# Tuning a nanobody against alpha-ribazole phosphatase

The target is alpha-ribazole phosphatase from Eubacteriales, an enzyme of the pathway that makes cobalamin (vitamin B12). The chain used here may be one domain of the full protein.

Target sequence: MMIYLVRHGEIDTGKSKRYIGQVDLPLTSTGIEQTMKLRDRLAGVKLAGIYCSDLNRSFITAKIIALAHQISPVASVDLREISLGEWEGRSFEEIRRNFPVEFARRGANLAGYVPTGGESFADFSDRIMAAFNRLVAGTDGDLLFVGHAGVNRAIISHLLGMPLNNIFQICQDYACLNILCRDLCRDKERYRLKLLNSTEHLEF

The binder is a nanobody, a single antibody domain that meets its target mainly through three loops, CDR1, CDR2 and CDR3.

Starting nanobody sequence: QVQLQESGGGLVQAGGSLRLSCAVSGIPTSSATNYWYRQAPGKQRELVAIILPSGITVYADSAKGRFTISRDNTKNTVYLQMDNLKPEDTAVYYCNAFYEHREYWGQGTQVTVSS

Co-folded model of the target and the binder:
Amino acid sequence: MMIYLVRHGEIDTGKSKRYIGQVDLPLTSTGIEQTMKLRDRLAGVKLAGIYCSDLNRSFITAKIIALAHQISPVASVDLREISLGEWEGRSFEEIRRNFPVEFARRGANLAGYVPTGGESFADFSDRIMAAFNRLVAGTDGDLLFVGHAGVNRAIISHLLGMPLNNIFQICQDYACLNILCRDLCRDKERYRLKLLNSTEHLEF
Amino acid sequence: QVQLQESGGGLVQAGGSLRLSCAVSGIPTSSATNYWYRQAPGKQRELVAIILPSGITVYADSAKGRFTISRDNTKNTVYLQMDNLKPEDTAVYYCNAFYEHREYWGQGTQVTVSS
Repeated sequence: MMIYLVRHGEIDTGKSKRYIGQVDLPLTSTGIEQTMKLRDRLAGVKLAGIYCSDLNRSFITAKIIALAHQISPVASVDLREISLGEWEGRSFEEIRRNFPVEFARRGANLAGYVPTGGESFADFSDRIMAAFNRLVAGTDGDLLFVGHAGVNRAIISHLLGMPLNNIFQICQDYACLNILCRDLCRDKERYRLKLLNSTEHLEF
Repeated sequence: QVQLQESGGGLVQAGGSLRLSCAVSGIPTSSATNYWYRQAPGKQRELVAIILPSGITVYADSAKGRFTISRDNTKNTVYLQMDNLKPEDTAVYYCNAFYEHREYWGQGTQVTVSS
């Protein structure tokens, strides 16, 4: 079983890095272009299912890819990006300046820290892996997940046994492609990472 | 209450043109992503065209160059101009919108292209 895991196309986060989380930002025109190139790269793949979150950037990316397939995407709230609560929409610098203790606490314990109204990475990873495992078990054939950077990082880090505090060591560029191979060997699931953060389709 | 109502379908000769309309109420077309789908007899429903709130349009290969999705935000209406119609374009055409995490469907309008 092949599992294709992609990140949505480019969104406009402004000139400085911002905590986006579940803020429902649209794709840019560049993001649409990237998504069309991703569609073309995946057009020859036979898919049994296409899954995405219900956030607009994920849903429209999935819809554009589906133009080359005979499958409608299925959106799930359980595949949403990490909720960052009251940090959403604010720049890293703004949070560092106005909430320096909270900023440092999260930096010291990425896995366990919970922004007010949001999720820890540990709780987020549990939510994502529960949804991922359910959808994989419920489908016979190759799958596409149109995820978010955090979602893809959570899946890849979990399947490779990486500590959650290292999750940002996994690069996830806009419209990147990752490929996992799932094998049932002696009734045990085994995942292999075959491709990480490929953007080769964006160069053509 | 959100409602999408298609109109403009009918019987047309191959090589002809039709313009489908989707009257949208309850959500603004300026802020929604709007789609046209079609479902031919015995086939699965397929996406034909997309128009984003920004006005960017995307088409399936089968529609590119022949179909044009557009909208009039002052009338809150989405259109599909279909030119050079082929018998393979025979289907029920559905208007669809995505707005605030929800997907909405119209009832569909039949397009029949005779050879």

Residues are numbered sequentially along each chain. Nothing here was tested at the bench: the structures and the effects on binding are all model predictions.

The target's site is mostly a greasy helical surface built from I32, M36, F59, I60, I64 and L67. The target's K63 puts a positive charge in its midst, and the target's D24 and D54 add negative charge from nearby loops.

In the starting model, the nanobody's CDR2 residues I50, L52, I56 and V58 cover much of the greasy surface, helped by L47 from the framework. Y35 in CDR1 lies against the target's K63, and framework Y37 hydrogen-bonds to it. In CDR3, F98 meets the target's N56 and F59, H101 reaches D24 and D54, and E103 forms a salt bridge with K63.

Each variant below is built on the parent sequence, meaning the best design so far.

## F to W at position 98

This replacement in CDR3 swaps one aromatic side chain for a larger one. Predicted affinity decreases, so the parent sequence stays. The parent's F98 sits against the target's N56 and F59. In the variant, W98 keeps F59 but trades N56 for D54. The extra bulk probably suits this spot less well, even though the aromatic character is preserved.

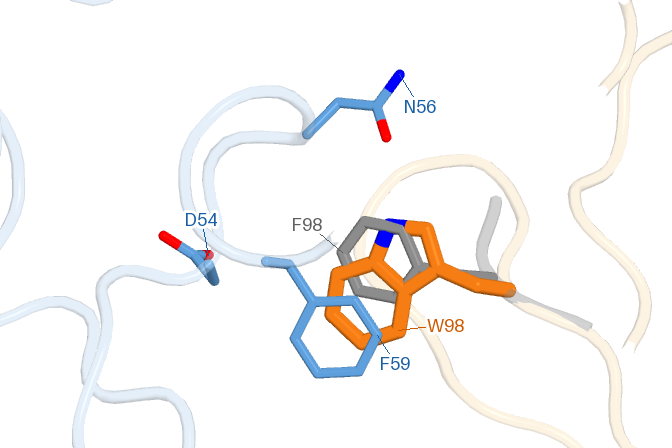
F98W in close-up, with the old side chain in gray, the new one in orange and the target's D54, N56 and F59 in blue. These views use one predicted model apiece and draw its polar contacts as dashes; the discussion ignores those that don't recur across predictions.

## T to Q at position 33, N to Y at position 96, H to K at position 101

One replacement falls in CDR1 and two in CDR3. Together they are expected to hurt binding badly, and the parent sequence is kept. In the parent, T33 only grazes the target's N56 and I60, and N96 just brushes K63. H101 does more, touching D24 and D54 and hydrogen-bonding to the backbone of D54. The model finds no reliable placement for this variant, so its new contacts cannot be read, nor can the blame be divided.

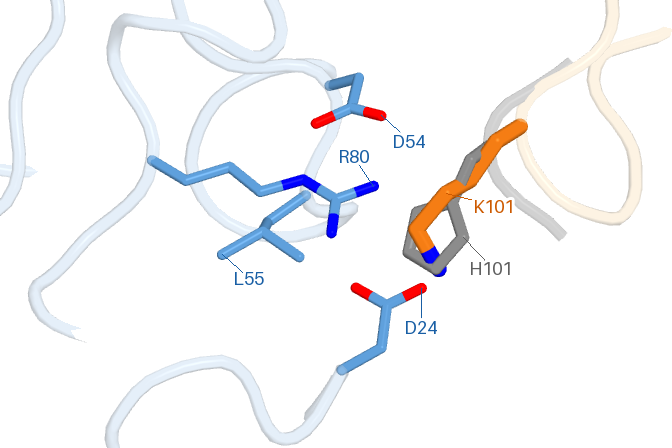
H101K in close-up, with the target's D24, D54, L55 and R80.

## F to P at position 98

Proline now takes the CDR3 position. Predicted affinity drops steeply, and the parent sequence remains. P98 still meets the target's F59 but loses N56, and the neighboring H101 loses its contact with D24. Proline is smaller than phenylalanine and not aromatic, which likely leaves F59 with a poorer partner.

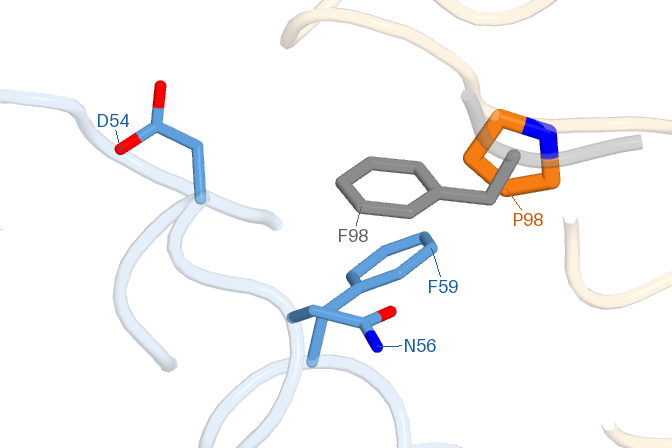
F98P in close-up, with the target's D54, N56 and F59.

## E to N at position 103

This CDR3 replacement exchanges a negatively charged side chain for a neutral one. The variant is predicted to bind far worse, and the parent sequence carries on. E103 forms a salt bridge with the target's K63 in the parent. Asparagine is polar but uncharged, so it cannot replace that pairing, a plausible reason for the large loss. The model no longer places the variant with any confidence.

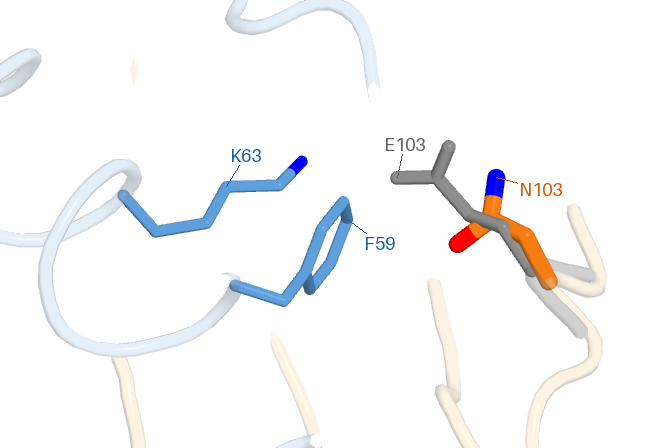
E103N in close-up, laid onto the parent's pose, with the target's F59 and K63.

## L to V at position 52, V to L at position 58, E to D at position 100

Two replacements fall in CDR2 and one in CDR3. Predicted affinity increases, and this variant becomes the new parent sequence. V52 keeps the contacts L52 had with the target's I32 and I60. At position 58, leucine gains I32 and gives up L67, while still touching M36 and I64. Residue 100 has no steady contact with the target before or after. Greasy side chains continue to face a greasy surface, but the gain belongs to the set, not to any one member.

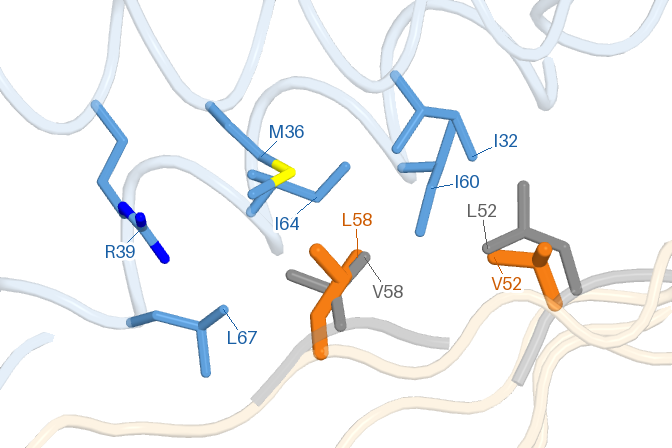
V58L and L52V in close-up, with the target's I32, M36, R39, I60, I64 and L67.

## F to H at position 98

Histidine is aromatic too, but more polar than phenylalanine. The replacement is expected to hurt binding severely, leaving the parent sequence in place. F98 in the current parent touches the target's D54, N56 and F59; H98 holds on to N56 and F59 only. The nearby H101 also loses its hydrogen bond to the backbone of D54. An aromatic ring alone seems not to be enough here, perhaps because the position favors a less polar one.

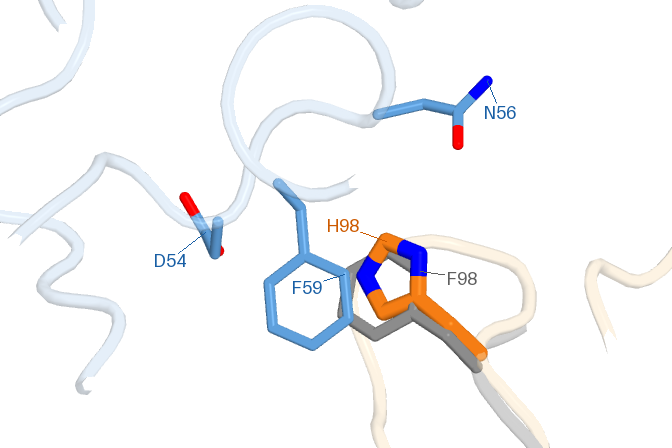
F98H in close-up, with the target's D54, N56 and F59.

## P to T at position 53, L to I at position 58, F to A at position 98

This variant joins two CDR2 replacements to one in CDR3. Its predicted affinity is lower, so the parent sequence is unchanged. Residue 53 makes no steady contact in either version. I58 keeps the target's I32, M36 and I64 and adds L67. A98, by contrast, retains F59 but loses D54 and N56. Alanine's small side chain offers less surface, which may outweigh the added contact at position 58, though the three effects cannot be separated here.

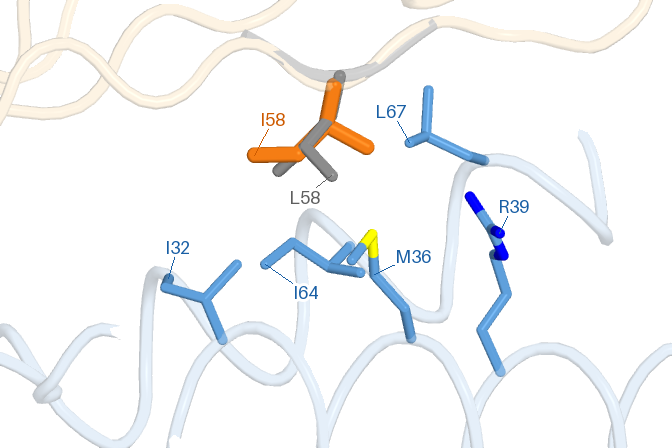
L58I in close-up, with the target's I32, M36, R39, I64 and L67.

## H to G at position 101

Glycine removes the side chain from this CDR3 position. A large fall in predicted affinity follows, and the parent sequence stands. H101 touches the target's D24 and D54 and hydrogen-bonds to the backbone of D54. Glycine has no side chain with which to do either, the likeliest source of the loss. The variant's own pose is too uncertain to interpret.

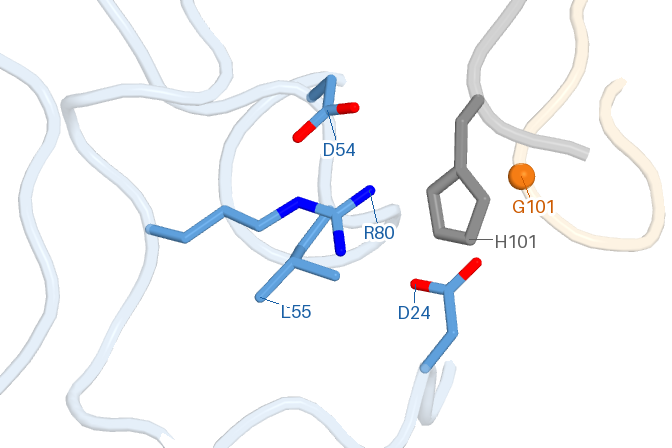
H101G in close-up, with the target's D24, D54, L55 and R80.

## P to T at position 28, T to V at position 29, V to L at position 52

Two CDR1 replacements accompany one in CDR2. The combination is expected to weaken binding, and the parent sequence persists. Residues 28 and 29 have no steady contact with the target before or after. L52 stays against the target's I32 but loses I60, which T33 now touches instead. I56 also loses S29. The larger leucine may fit less neatly among its neighbors, but no single replacement can be held responsible.

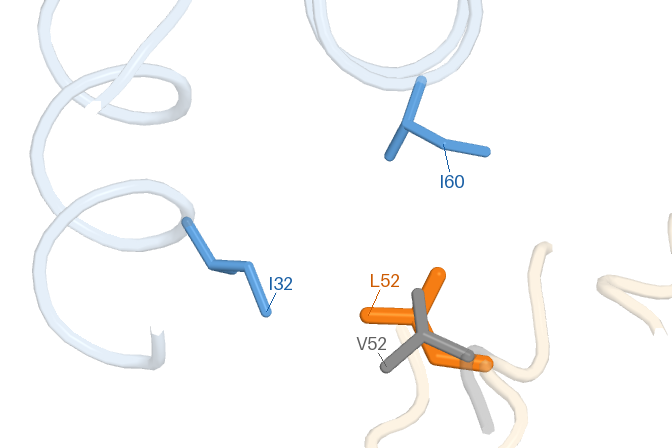
V52L in close-up, with the target's I32 and I60.

## N to Y at position 96

This CDR3 replacement, now made alone, brings in a much larger side chain. Predicted affinity falls heavily, and the parent sequence is retained. N96 only skims the target's K63, so lost contact hardly explains so large an effect. Tyrosine's bulk may be hard to accommodate here. With no dependable pose for the variant, that remains a guess.

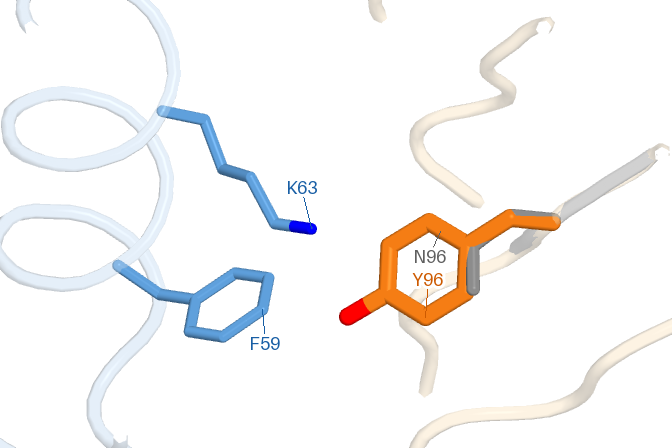
N96Y in close-up, laid onto the parent's pose, with the target's F59 and K63.

## T to L at position 33, I to T at position 56, E to P at position 103

Each of the three CDRs receives one replacement. The variant is predicted to be much weaker, and the parent sequence goes forward. T33 makes only light contact with the target's N56 and I60. I56 lies against S29 and I32, while E103 touches F59 and forms the salt bridge with K63. Proline carries no charge to offer K63, and threonine is more polar than the isoleucine it replaces. Either change could contribute, but the model gives no trustworthy pose to settle the matter.

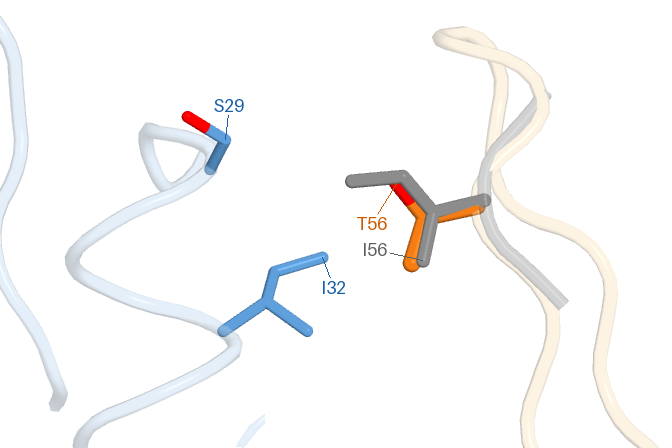
I56T in close-up, laid onto the parent's pose, with the target's S29 and I32.

## I to V at position 50, L to V at position 58, F to S at position 98

Two CDR2 side chains are trimmed, and a small polar one enters CDR3. Predicted affinity decreases greatly, so the parent sequence holds. I50 touches the target's I60, K63, I64 and L67; L58 touches I32, M36 and I64; F98 touches D54, N56 and F59. All three replacements are smaller, so a loss of greasy contact is a reasonable inference. The shares are unknown, and the variant's placement is unresolved.

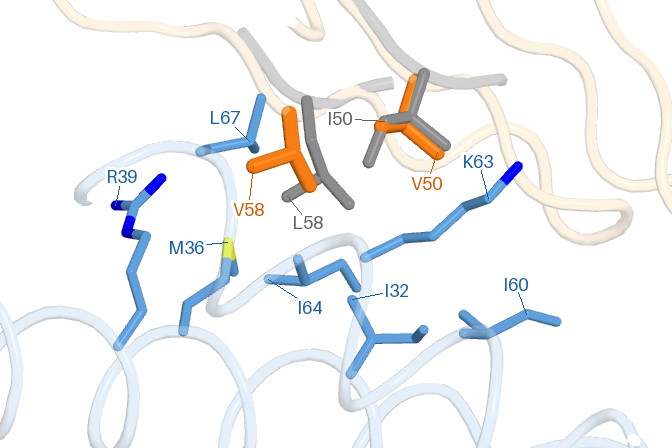
L58V and I50V in close-up, with the target's I32, M36, R39, I60, K63, I64 and L67.

## F to T at position 98

Threonine is smaller than phenylalanine, more polar and not aromatic. On its own, this replacement is expected to do great harm to binding, and the parent sequence remains in use. F98's contacts with the target's D54, N56 and F59 have no reliable counterpart in the variant. Threonine probably cannot supply the broad, greasy surface that the aromatic ring gives F59.

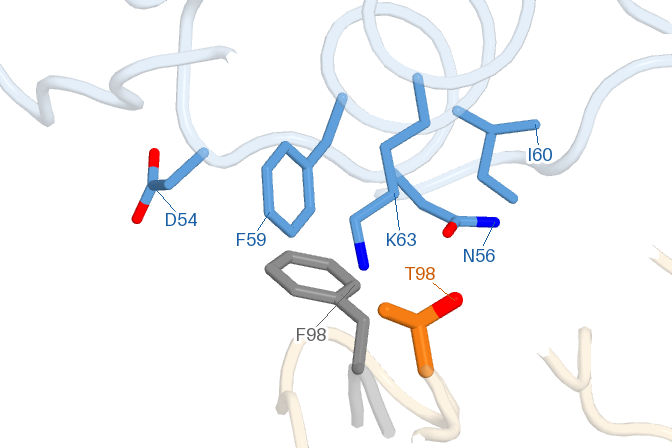
F98T in close-up, with the target's D54, N56, F59, I60 and K63.

## L to I at position 58

Here the CDR2 replacement is made by itself. Predicted affinity improves, and the variant becomes the new parent sequence. I58 keeps L58's contacts with the target's I32, M36 and I64 and adds L67. The two side chains are equally greasy but differently branched, and the isoleucine shape appears to suit this patch better. The same replacement was part of the weaker variant with T53 and A98, so the harm there presumably came from its companions.

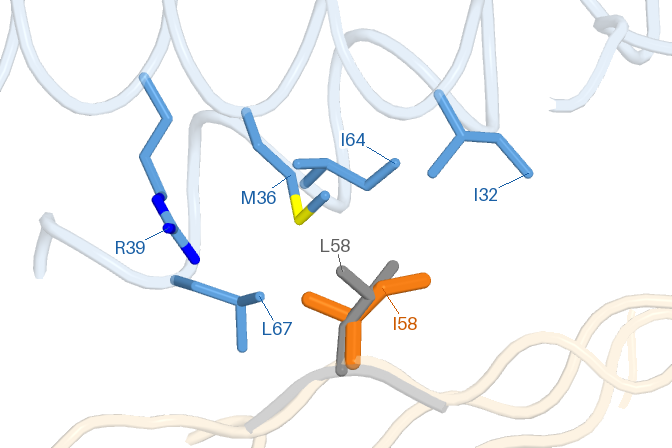
L58I in close-up, with the target's I32, M36, R39, I64 and L67.

## Y to F at position 59, F to N at position 98, E to T at position 103

One replacement lies in CDR2 and two in CDR3. Together they sharply reduce predicted affinity, and the parent sequence is kept. Y59 has only slight contact with the target's R39 and L67. F98 and E103 are more deeply involved: the first touches D54, N56 and F59, the second F59 and K63. Asparagine gives up the greasy ring and threonine the negative charge, so both may contribute. No convincing pose emerges to apportion the loss.

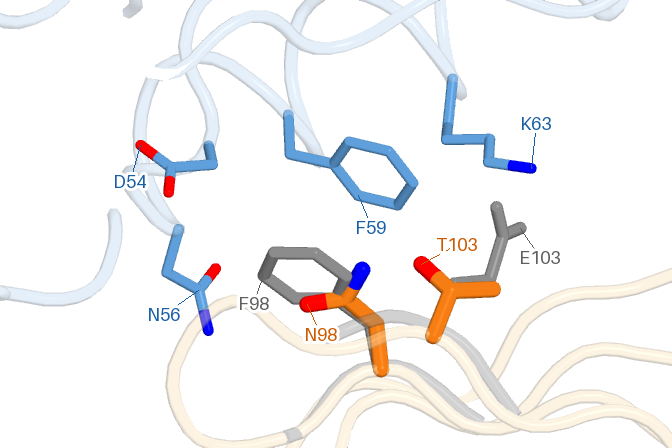
F98N and E103T in close-up, laid onto the parent's pose, with the target's D54, N56, F59 and K63.

## T to S at position 33

This CDR1 replacement makes a small side chain slightly smaller. Predicted affinity rises markedly, and the variant becomes the parent sequence. T33 only grazes the target's N56 and I60, whereas S33 settles against I60. Elsewhere, N96 gains a hydrogen bond to K63, while Y35 and I50 lose their contacts with I60. The smaller side chain may let its surroundings readjust, but these mixed changes do not fully account for so large a gain.

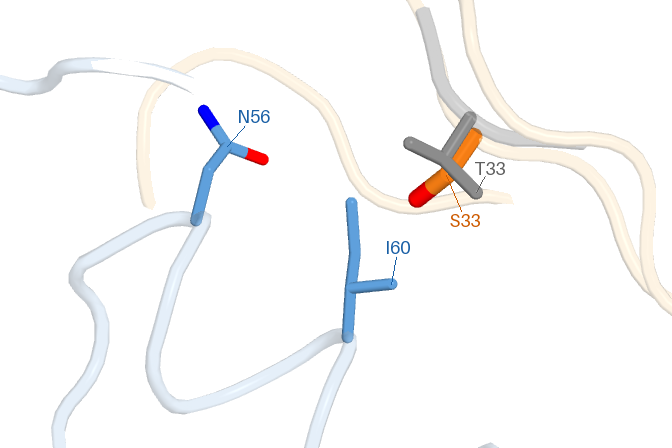
T33S in close-up, with the target's N56 and I60.

## The final design

The last parent sequence is the best design overall, and its predicted binding is far stronger than the starting nanobody's. It differs by four replacements: T33S, L52V, V58I and E100D.

Final nanobody sequence: QVQLQESGGGLVQAGGSLRLSCAVSGIPTSSASNYWYRQAPGKQRELVAIIVPSGITIYADSAKGRFTISRDNTKNTVYLQMDNLKPEDTAVYYCNAFYDHREYWGQGTQVTVSS

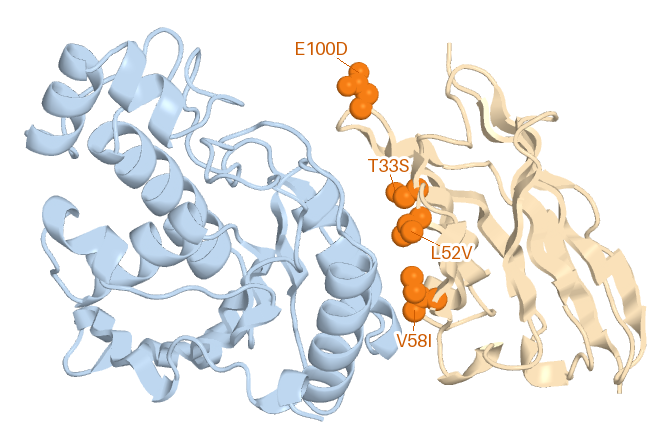
The whole final complex, with the target in pale blue, the nanobody in pale orange and the side chains that differ from the start as orange spheres.

## What this target wants from a binder

The predictions favor a greasy CDR2 against the target's helical surface. Position 58 does best with isoleucine, which beats leucine in a direct comparison. Valine at 52 belongs to the final design, but its own effect was never isolated. Isoleucine at 50 and 56 makes suitable greasy contacts; replacements there were tried only within groups that fared badly.

Position 98 calls for phenylalanine. Tryptophan, proline, histidine and threonine each lower predicted affinity alone, and alanine, serine and asparagine appear only in weaker combinations. A greasy aromatic ring of the right size is the simplest reading.

The target's K63 wants a negative charge, supplied by E103. Asparagine there is predicted to be very costly, and the groups carrying proline or threonine also do poorly. Y37 and N96 add hydrogen bonds to K63 in the final model, and tyrosine at 96 should be avoided.

Histidine at 101 serves the target's D24 and D54, and removing its side chain is predicted to be very harmful. Lysine there was tried only alongside other changes, so its own effect is open. At position 33 the predictions favor small serine over threonine; glutamine and leucine appear only in failed groups.

Above all, the models advise against giving up the charge at 103, the aromatic ring at 98 or the side chain at 101, and against adding bulk at 96.